# Reading a nanobody interface on a Sulfitobacter STAS domain protein

Our starting design is a nanobody that, in its model, sits against the helices of a STAS domain-containing protein from Sulfitobacter.

Target sequence: MTCKIMLSDRLHSGKADDLIRLLAQKSGQDITIDGLKVLSVGARAAEILLRFQRFCLSSGHVFQIEASPDFVDDLRLMGMAEALLGGEQPL

Starting nanobody: EVQLVESGGGVVQPGGSLRLSCVASRINLAYRDMAWYRQTPGNQRDWLATIHMFYKTKYADSVKGRFTVSRDNAKNTVYLQMNSLRPEDTALYYCRDEDGNYWGQGTLVTVSS

Structure prediction before any mutation:
């Protein structure tokens, strides 16, 4: 059973610790990030998601993001789209 | 420049407890895997405990059940709670930013009767 985590429409650095705690509470299971409502994402939030992806994969769990076009565009501008969205690694 | 400052070391009798603190400046610990190490003279630094960015903890067998690592990201601080201390726990204790490879200066713990 995959845990789905709903993201807010604006992911900014001022809420970084809240995002870290939310993700930590859901760790230890397969994760789908619901980012379909995201209008913008900051670099710190994107880095947190990348770190969480690595954490999930190192624990043998699936991590994937359902990203809105705006979410994809922001990740591309930061050079993170391939890392966060380009790989599908169901294990 | 990144600085890690350990404190809370001191002299304690066997069976006693101490709580070490590691306060960081110029980095946000919330994004870091942090660890505690210790070193006796003439030896390499020994890993003791790690607390991951997402709060998963790991311990060396020699301290498991006696030491607890924790973090308070609001205070930019990592802690090591040391219980049931033994003479062999006497060492200089360091915290380390595992991601940036920064070390503190260390705080001395002496366990003796």
């Amino acid at each position: 059973m995959t845990c789905k985590i709903m993201l807010s429409d604006r992911l900014h650095s001022g809420k970084a610790d809240d995002l870290i705690r939310l993700l930590a509470q859901k760790s230890g299971q397969d994760i789908t990030i619901d980012g379909l409502k995201v209008l913008s994402v900051g670099a710190r939030a994107a880095e947190i998601l990348l770190r969480f992806q690595r954490f999930c994969l190192s624990s043998g769990h699936v991590f994937q993001i359902e990203a809105s076009p705006d979410f994809v565009d922001d990740l591309r501008l930061m050079g993170m789209a391939e890392a966060l969205l380009g790989g599908e690694q169901p294990l | 420049e990144v600085q890690l400052v350990e404190s809370g070391g001191g002299v304690v009798q066997p069976g006693g407890s101490l709580r070490l603190s590691c306060v960081a400046s110029r980095i946000n610990l919330a994004y870091r895997d942090m660890a505690w190490y210790r070193q006796t003279p003439g030896n390499q630094r020994d890993w003791l405990a790690t607390i991951h960015m997402f709060y998963k903890t790991k311990y060396a067998d020699s301290v498991k059940g006696r030491f607890t690592v924790s973090r308070d990201n609001a205070k930019n601080t990592v802690y090591l709670q040391m219980n049931s201390l033994r003479p062999e726990d006497t060492a200089l204790y360091y915290c380390r930013d595992e991601d940036g490879n920064y070390w503190g200066q260390g705080t001395l713990v002496t366990v003796s009767s």

Numbering is sequential along each chain, with no antibody scheme. Nothing here rests on experiment: structures and binding outcomes alike are computed predictions.

In the binder's CDR2, Phe54 lies among target Ile20, Leu23, Ala24, Ile48, Arg51, Phe52 and Phe55, with binder His52, Met53 and Lys56 packing alongside. Binder Tyr31, in CDR1, touches target Ala16, Ile20, Arg44 and Ile48 and makes a backbone hydrogen bond with Arg51. That arginine also forms salt bridges with binder Asp33 and Asp99.

Each candidate is built from and compared with the reference, the best design so far.

## p.Ala30Ser, p.Tyr31Asn and p.Phe54Tyr

Can you tell me whether these mutations improve or worsen binding?

Prediction: They worsen it greatly.

No reliable pose emerges. Binder Tyr31 and Phe54 both cover greasy target surface, so a small amide at one and an added hydroxyl at the other may fit poorly. With three simultaneous mutations, we cannot assign blame.

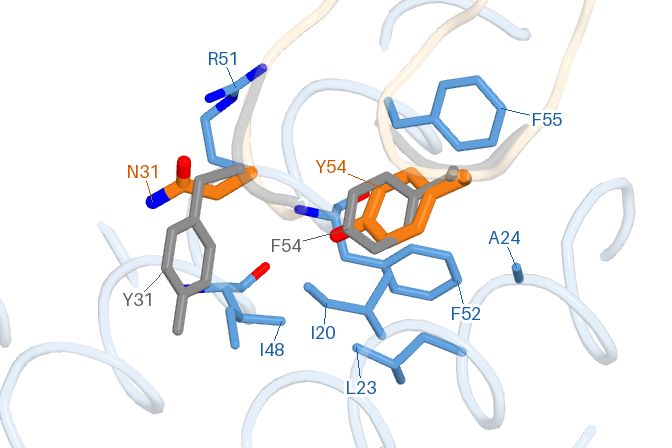
Here p.Phe54Tyr and p.Tyr31Asn are laid onto the reference pose near target Ile20, Ile48 and Phe52, with old side chains gray, new ones orange and target residues blue. In every panel, a dashed line is a polar contact in that particular model; the description keeps to bonds found in a majority of the models.

## p.Phe54Ile, p.Tyr55Phe and p.Asp99Glu

How would you rate this set as a modification?

Prediction: Harmful, most likely.

Again the placement is uncertain. Isoleucine keeps binder position 54 hydrophobic but replaces a flat ring with a branched chain. Binder Tyr55, which only grazes the target, loses its hydroxyl, and the acid paired with target Arg51 lengthens. Any of these could contribute.

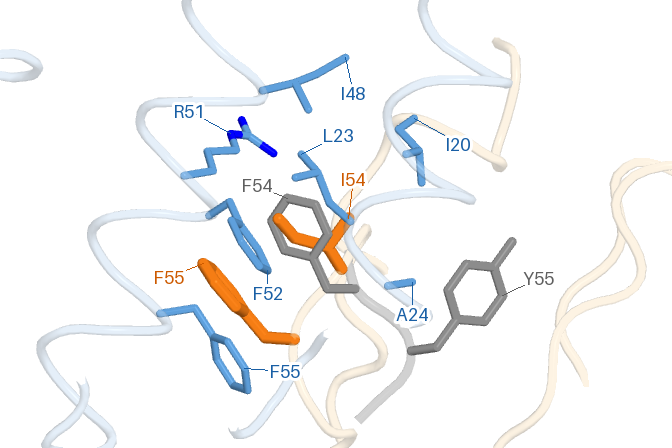
The mutations p.Phe54Ile and p.Tyr55Phe appear with target Ile20, Ala24, Phe52 and Phe55.

## p.Asn28Glu

Does this CDR1 mutation impair binding?

Prediction: No, it improves binding.

Binder Asn28 has no lasting target contact, whereas Glu28 forms a salt bridge with target Arg44. Its extra reach and negative charge probably explain the gain. Binder Tyr31 also gains a hydrogen bond to Arg44 while leaving target Ala16 and Ile20, and binder Asp33 loses its salt bridge. This candidate becomes the reference.

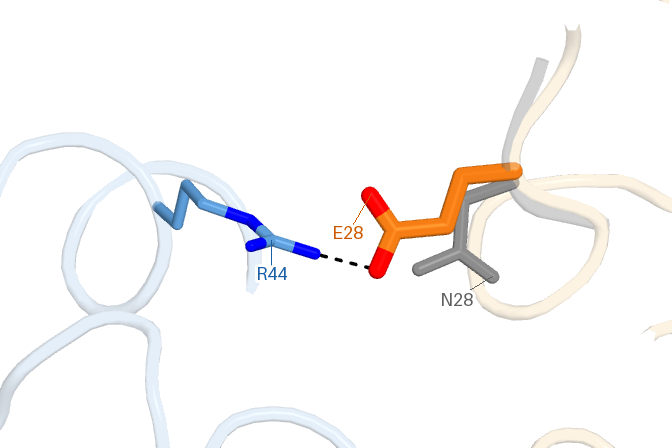
The mutation p.Asn28Glu is shown with target Arg44.

## p.Ala30Leu, p.Tyr31Gln and p.Met53Phe

Do these mutations strengthen or weaken binding?

Prediction: They weaken it severely.

The model cannot settle on a pose. Binder Met53 lies against target Ile20, Ile48 and Arg51, where a rigid ring may be awkward, and glutamine removes the ring that binder Tyr31 rests on target Arg44 and Ile48. Neither explanation is tested alone.

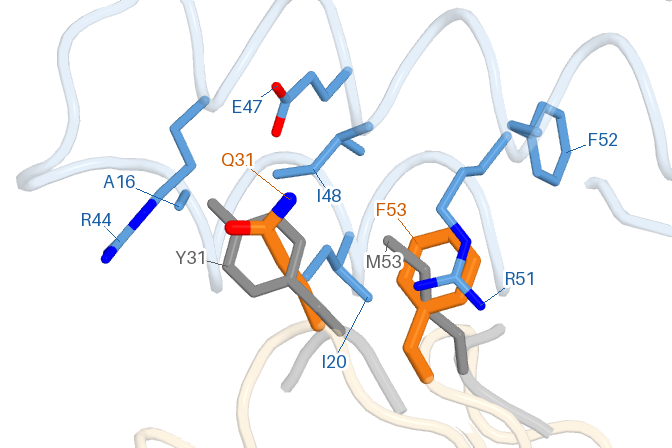
The mutations p.Tyr31Gln and p.Met53Phe appear near target Ile20, Arg44, Ile48 and Arg51.

## p.His52Leu, p.Phe54Gln and p.Asp99Tyr

How do you rate this combination?

Prediction: Very harmful, most likely.

There is no dependable pose to inspect. Glutamine would bring a polar amide into the largely nonpolar pocket around binder Phe54. The binder also gives up His52, which leans on target Phe55, and an acid near target Arg51.

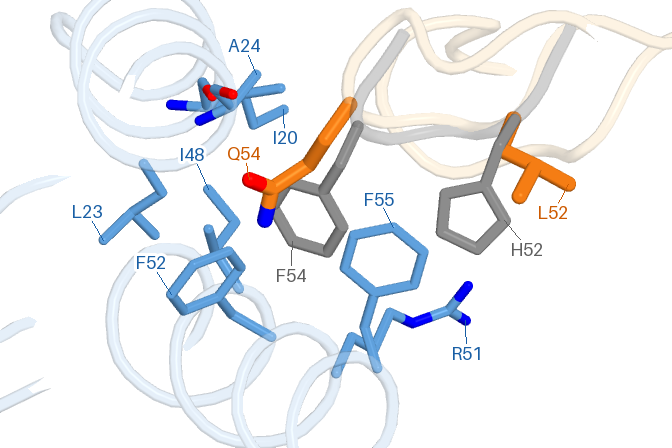
The mutations p.Phe54Gln and p.His52Leu are overlaid on the reference pose by target Ile48, Phe52 and Phe55.

## p.Phe54Glu, p.Tyr55Phe and p.Lys56Arg

Is binding impaired by these CDR2 mutations?

Prediction: Yes, severely.

No convincing complex forms. Burying glutamate in place of binder Phe54 would be costly, even with target Arg51 nearby. In this reference, binder Tyr55 also hydrogen-bonds to target Asp17, which phenylalanine's side chain cannot do.

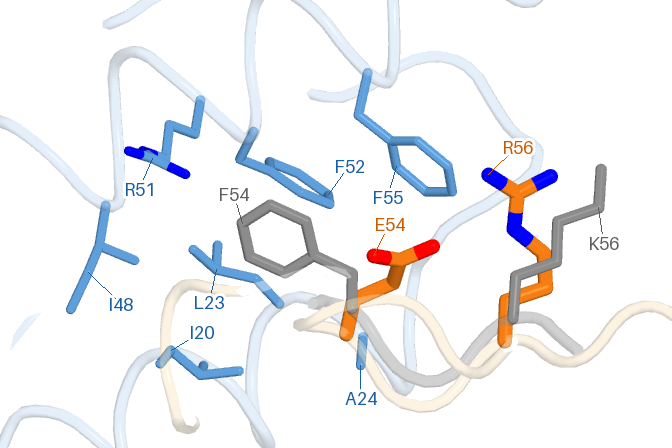
The mutations p.Phe54Glu and p.Lys56Arg are superimposed on the reference pose near target Arg51, Phe52 and Phe55.

## p.Phe54Leu

Can you tell me whether this mutation helps or hurts binding?

Prediction: It hurts greatly.

Now binder position 54 changes alone, and that is enough to lose a trustworthy pose. Leucine is hydrophobic, so greasiness is apparently insufficient. The pocket between the target helices seems to need phenylalanine's size and flat shape.

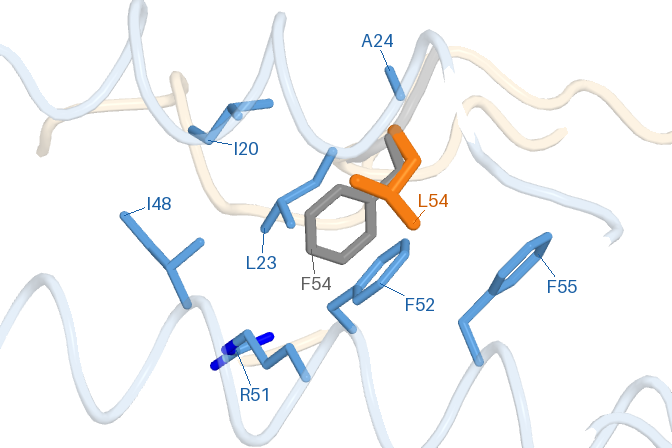
The mutation p.Phe54Leu is shown among target Ile20, Leu23, Ile48, Phe52 and Phe55.

## p.Met53Ile and p.Lys56His

What rating would you give this pair?

Prediction: Harmful, most likely.

Binder Ile53 keeps target Arg51 but loses methionine's contacts with Ile20 and Ile48. Binder His56 holds no steady contact, whereas lysine rests on target Phe55, and binder Phe54 loses Phe55 too. Thinner packing may explain the setback in this context, despite a restored salt bridge from binder Asp99. The Glu28 design remains the reference.

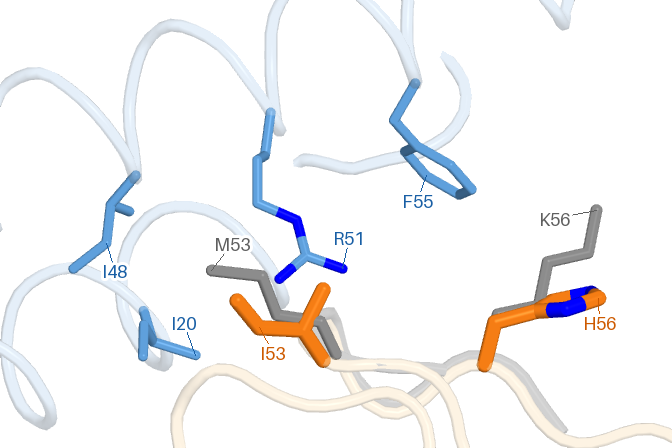
The mutations p.Met53Ile and p.Lys56His appear with target Ile20, Ile48, Arg51 and Phe55.

## p.Ala30Ile, p.Tyr31Leu and p.Lys56His

Does this trio impair binding?

Prediction: No, binding improves.

Binder Ala30 only brushes target Ile20, while the larger Ile30 packs against Ala16, Asp17 and Ile20. Binder Leu31 gives up tyrosine's side-chain contacts but retains the backbone hydrogen bond with target Arg51. This time, binder His56 rests on target Phe55 and hydrogen-bonds to Ser27, so its behavior depends on its surroundings. We cannot divide the credit, and all three mutations enter the reference.

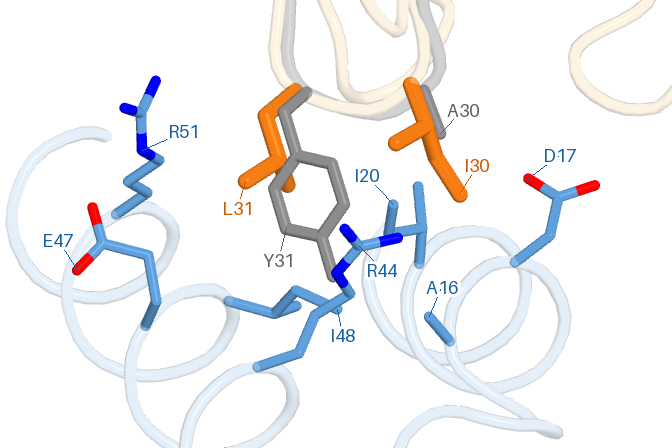
The mutations p.Tyr31Leu and p.Ala30Ile are drawn with target Ala16, Asp17, Ile20 and Arg51.

## p.His52Asn and p.Thr57Lys

Would you say these mutations improve or worsen binding?

Prediction: They improve it.

Binder His52 has no persistent contact in this reference, and Asn52 merely skims target Phe55. Neither residue at binder position 57 engages the target, and binder Tyr55 loses its contacts with target Asp17 and Ile20. The contacts do not explain the gain. Both mutations carry forward.

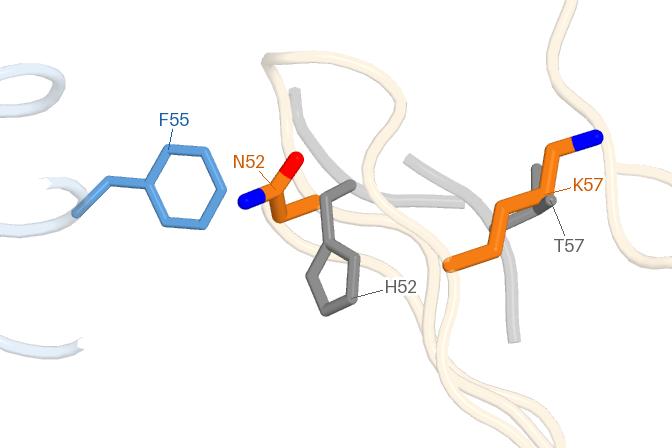
The mutations p.His52Asn and p.Thr57Lys are shown with target Phe55.

## p.Leu31Ser and p.Phe54Leu

How would you rate their effect on binding?

Prediction: Strongly harmful, most likely.

Binder Ser31 trades packing on target Ile48 for hydrogen bonds to Arg44 and Glu47. Binder Leu54 reaches target Ala24, Phe52 and Phe55 but misses Ile20, Leu23, Ile48 and Arg51. The new hydrogen bonds apparently cannot make up for an underfilled pocket.

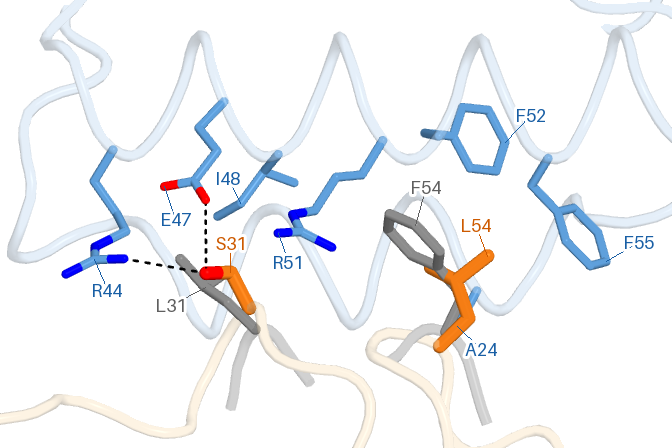
The mutations p.Phe54Leu and p.Leu31Ser appear with target Ala24, Arg44, Glu47, Phe52 and Phe55.

## p.Met53Tyr

Does this substitution impair binding?

Prediction: Yes, greatly.

Binder Tyr53 hydrogen-bonds to the backbone of target Arg51 and Phe52 but loses methionine's packing on Ile20 and Ile48. Next door, binder Phe54 loses target Ile48 and Arg51, and binder Asp99 loses its salt bridge. The bulky ring probably disturbs how its neighbor sits, outweighing the added hydrogen bonds.

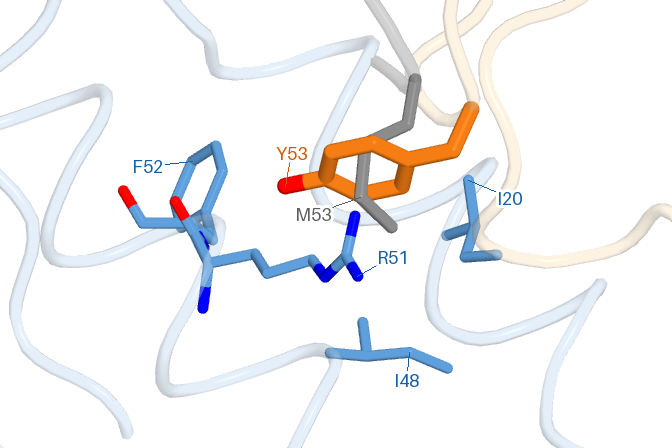
The mutation p.Met53Tyr is drawn with target Ile20, Ile48, Arg51 and Phe52.

## p.Leu31Val and p.Phe54Ser

Can you tell me whether this pair raises or lowers affinity?

Prediction: It lowers it sharply.

No credible pose results. Serine would leave most of binder Phe54's pocket empty, and valine has less reach than binder Leu31 toward target Ile48.

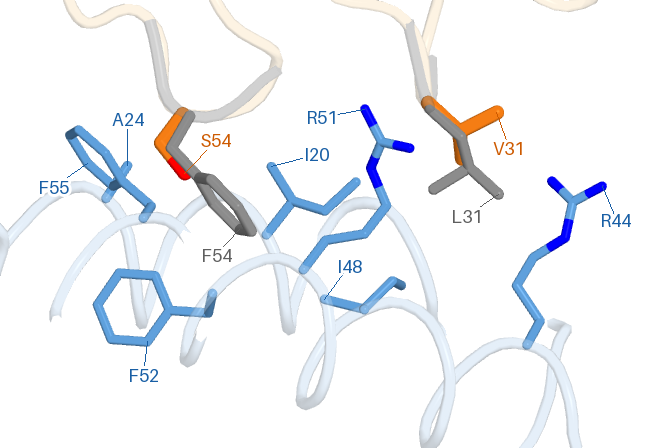
The mutations p.Phe54Ser and p.Leu31Val are laid onto the reference pose near target Ile20, Ile48 and Phe52.

## p.Asn52Ile and p.Met53Asp

What is your rating of these neighboring mutations?

Prediction: Very harmful, most likely.

The binder's position is unresolved. An acid might seem to suit target Arg51, but binder Met53 also touches Ile20 and Ile48, where charge is probably unwelcome. Binder Ile52 could contribute too.

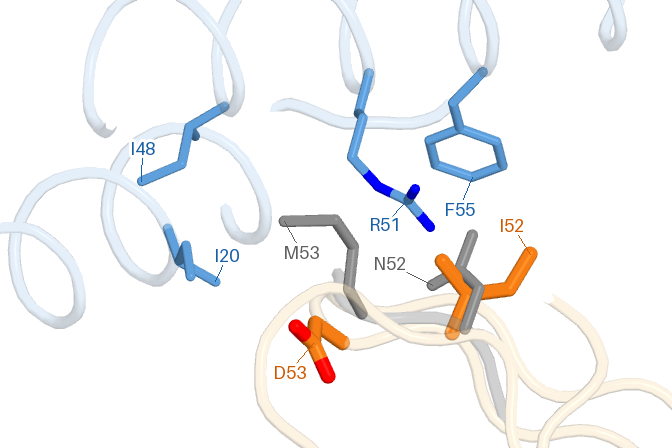
The mutations p.Met53Asp and p.Asn52Ile are overlaid on the reference pose by target Ile20, Ile48, Arg51 and Phe55.

## p.Ile30Gly, p.Leu31Arg and p.Phe54Tyr

Do these mutations impair binding?

Prediction: Yes, severely.

The model offers no firm placement. Glycine removes the binder side chain that covers target Asp17 and Ile20, arginine brings positive charge near target Arg51, and tyrosine adds a hydroxyl to the pocket. Their separate effects are unknown.

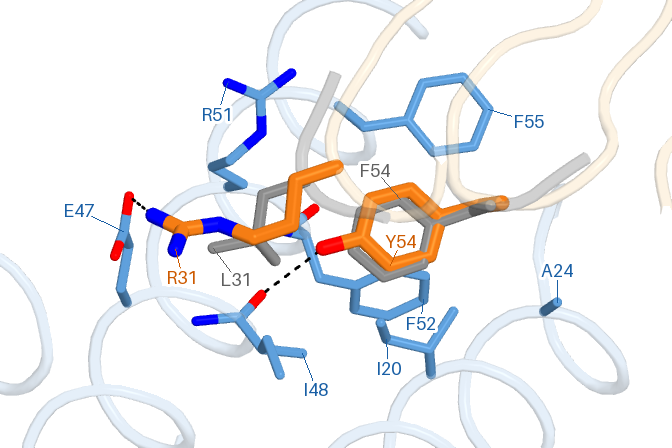
The mutations p.Phe54Tyr and p.Leu31Arg appear with target Ile20, Glu47, Ile48 and Arg51.

## p.Met53Ile and p.Asn101Gly

Does this pair improve or worsen binding?

Prediction: It improves it.

Binder Ile53 again keeps only target Arg51, and binder position 101, in CDR3, has no steady contact before or after. The same isoleucine appears in an earlier losing candidate, so its partner mutation or the changed background may matter; the contacts supply no answer. Both mutations are kept.

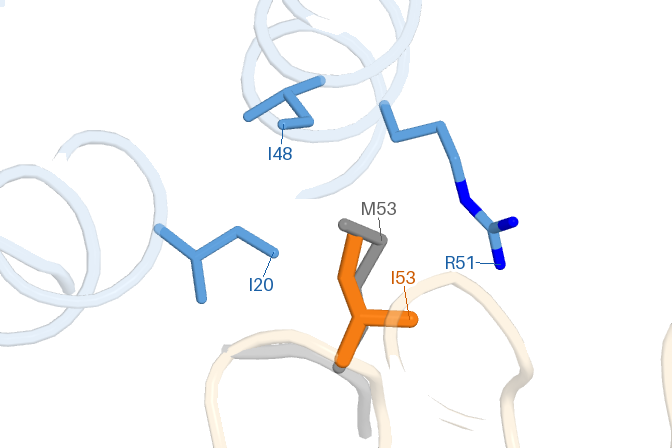
The mutation p.Met53Ile is shown with target Ile20, Ile48 and Arg51.

## The best design

That last candidate is the best overall, with a confidently modelled interface and far better predicted binding than the start. It carries p.Asn28Glu, p.Ala30Ile, p.Tyr31Leu, p.His52Asn, p.Met53Ile, p.Lys56His, p.Thr57Lys and p.Asn101Gly.

Final nanobody: EVQLVESGGGVVQPGGSLRLSCVASRIELILRDMAWYRQTPGNQRDWLATINIFYHKKYADSVKGRFTVSRDNAKNTVYLQMNSLRPEDTALYYCRDEDGGYWGQGTLVTVSS

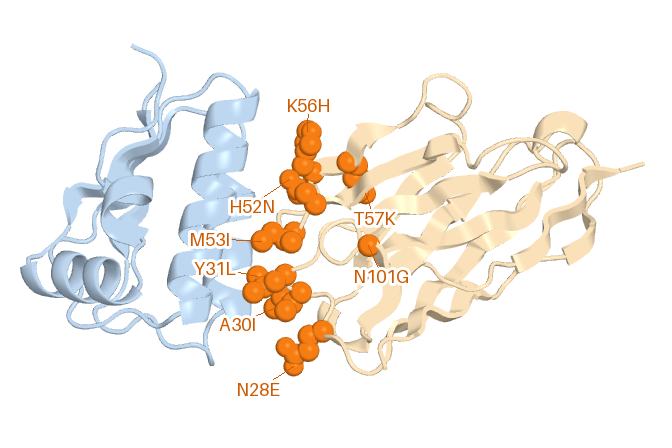
The whole final complex shows the target in pale blue, the binder in pale orange and side chains that differ from the start as orange spheres.

## What does this target want?

Above all, the predictions favor phenylalanine at binder position 54, filling the pocket between the target helices. Every candidate replacing it fares worse, though only leucine is tested alone.

Around that anchor, they favor binder acids facing target arginines: Glu28 for Arg44, and Asp33 and Asp99 for Arg51. Of these, only Glu28 has its benefit isolated. The best design also places binder Ile30 on target Asp17 and Ile20, binder Leu31 on target Ile48 with a backbone hydrogen bond to Arg51, and binder His56 on target Phe55.

At binder position 53, the predictions favor methionine or, in a suitable context, isoleucine. They argue against tyrosine there and, less directly, phenylalanine or aspartate. They also warn against trading the central hydrophobic packing for extra hydrogen bonds.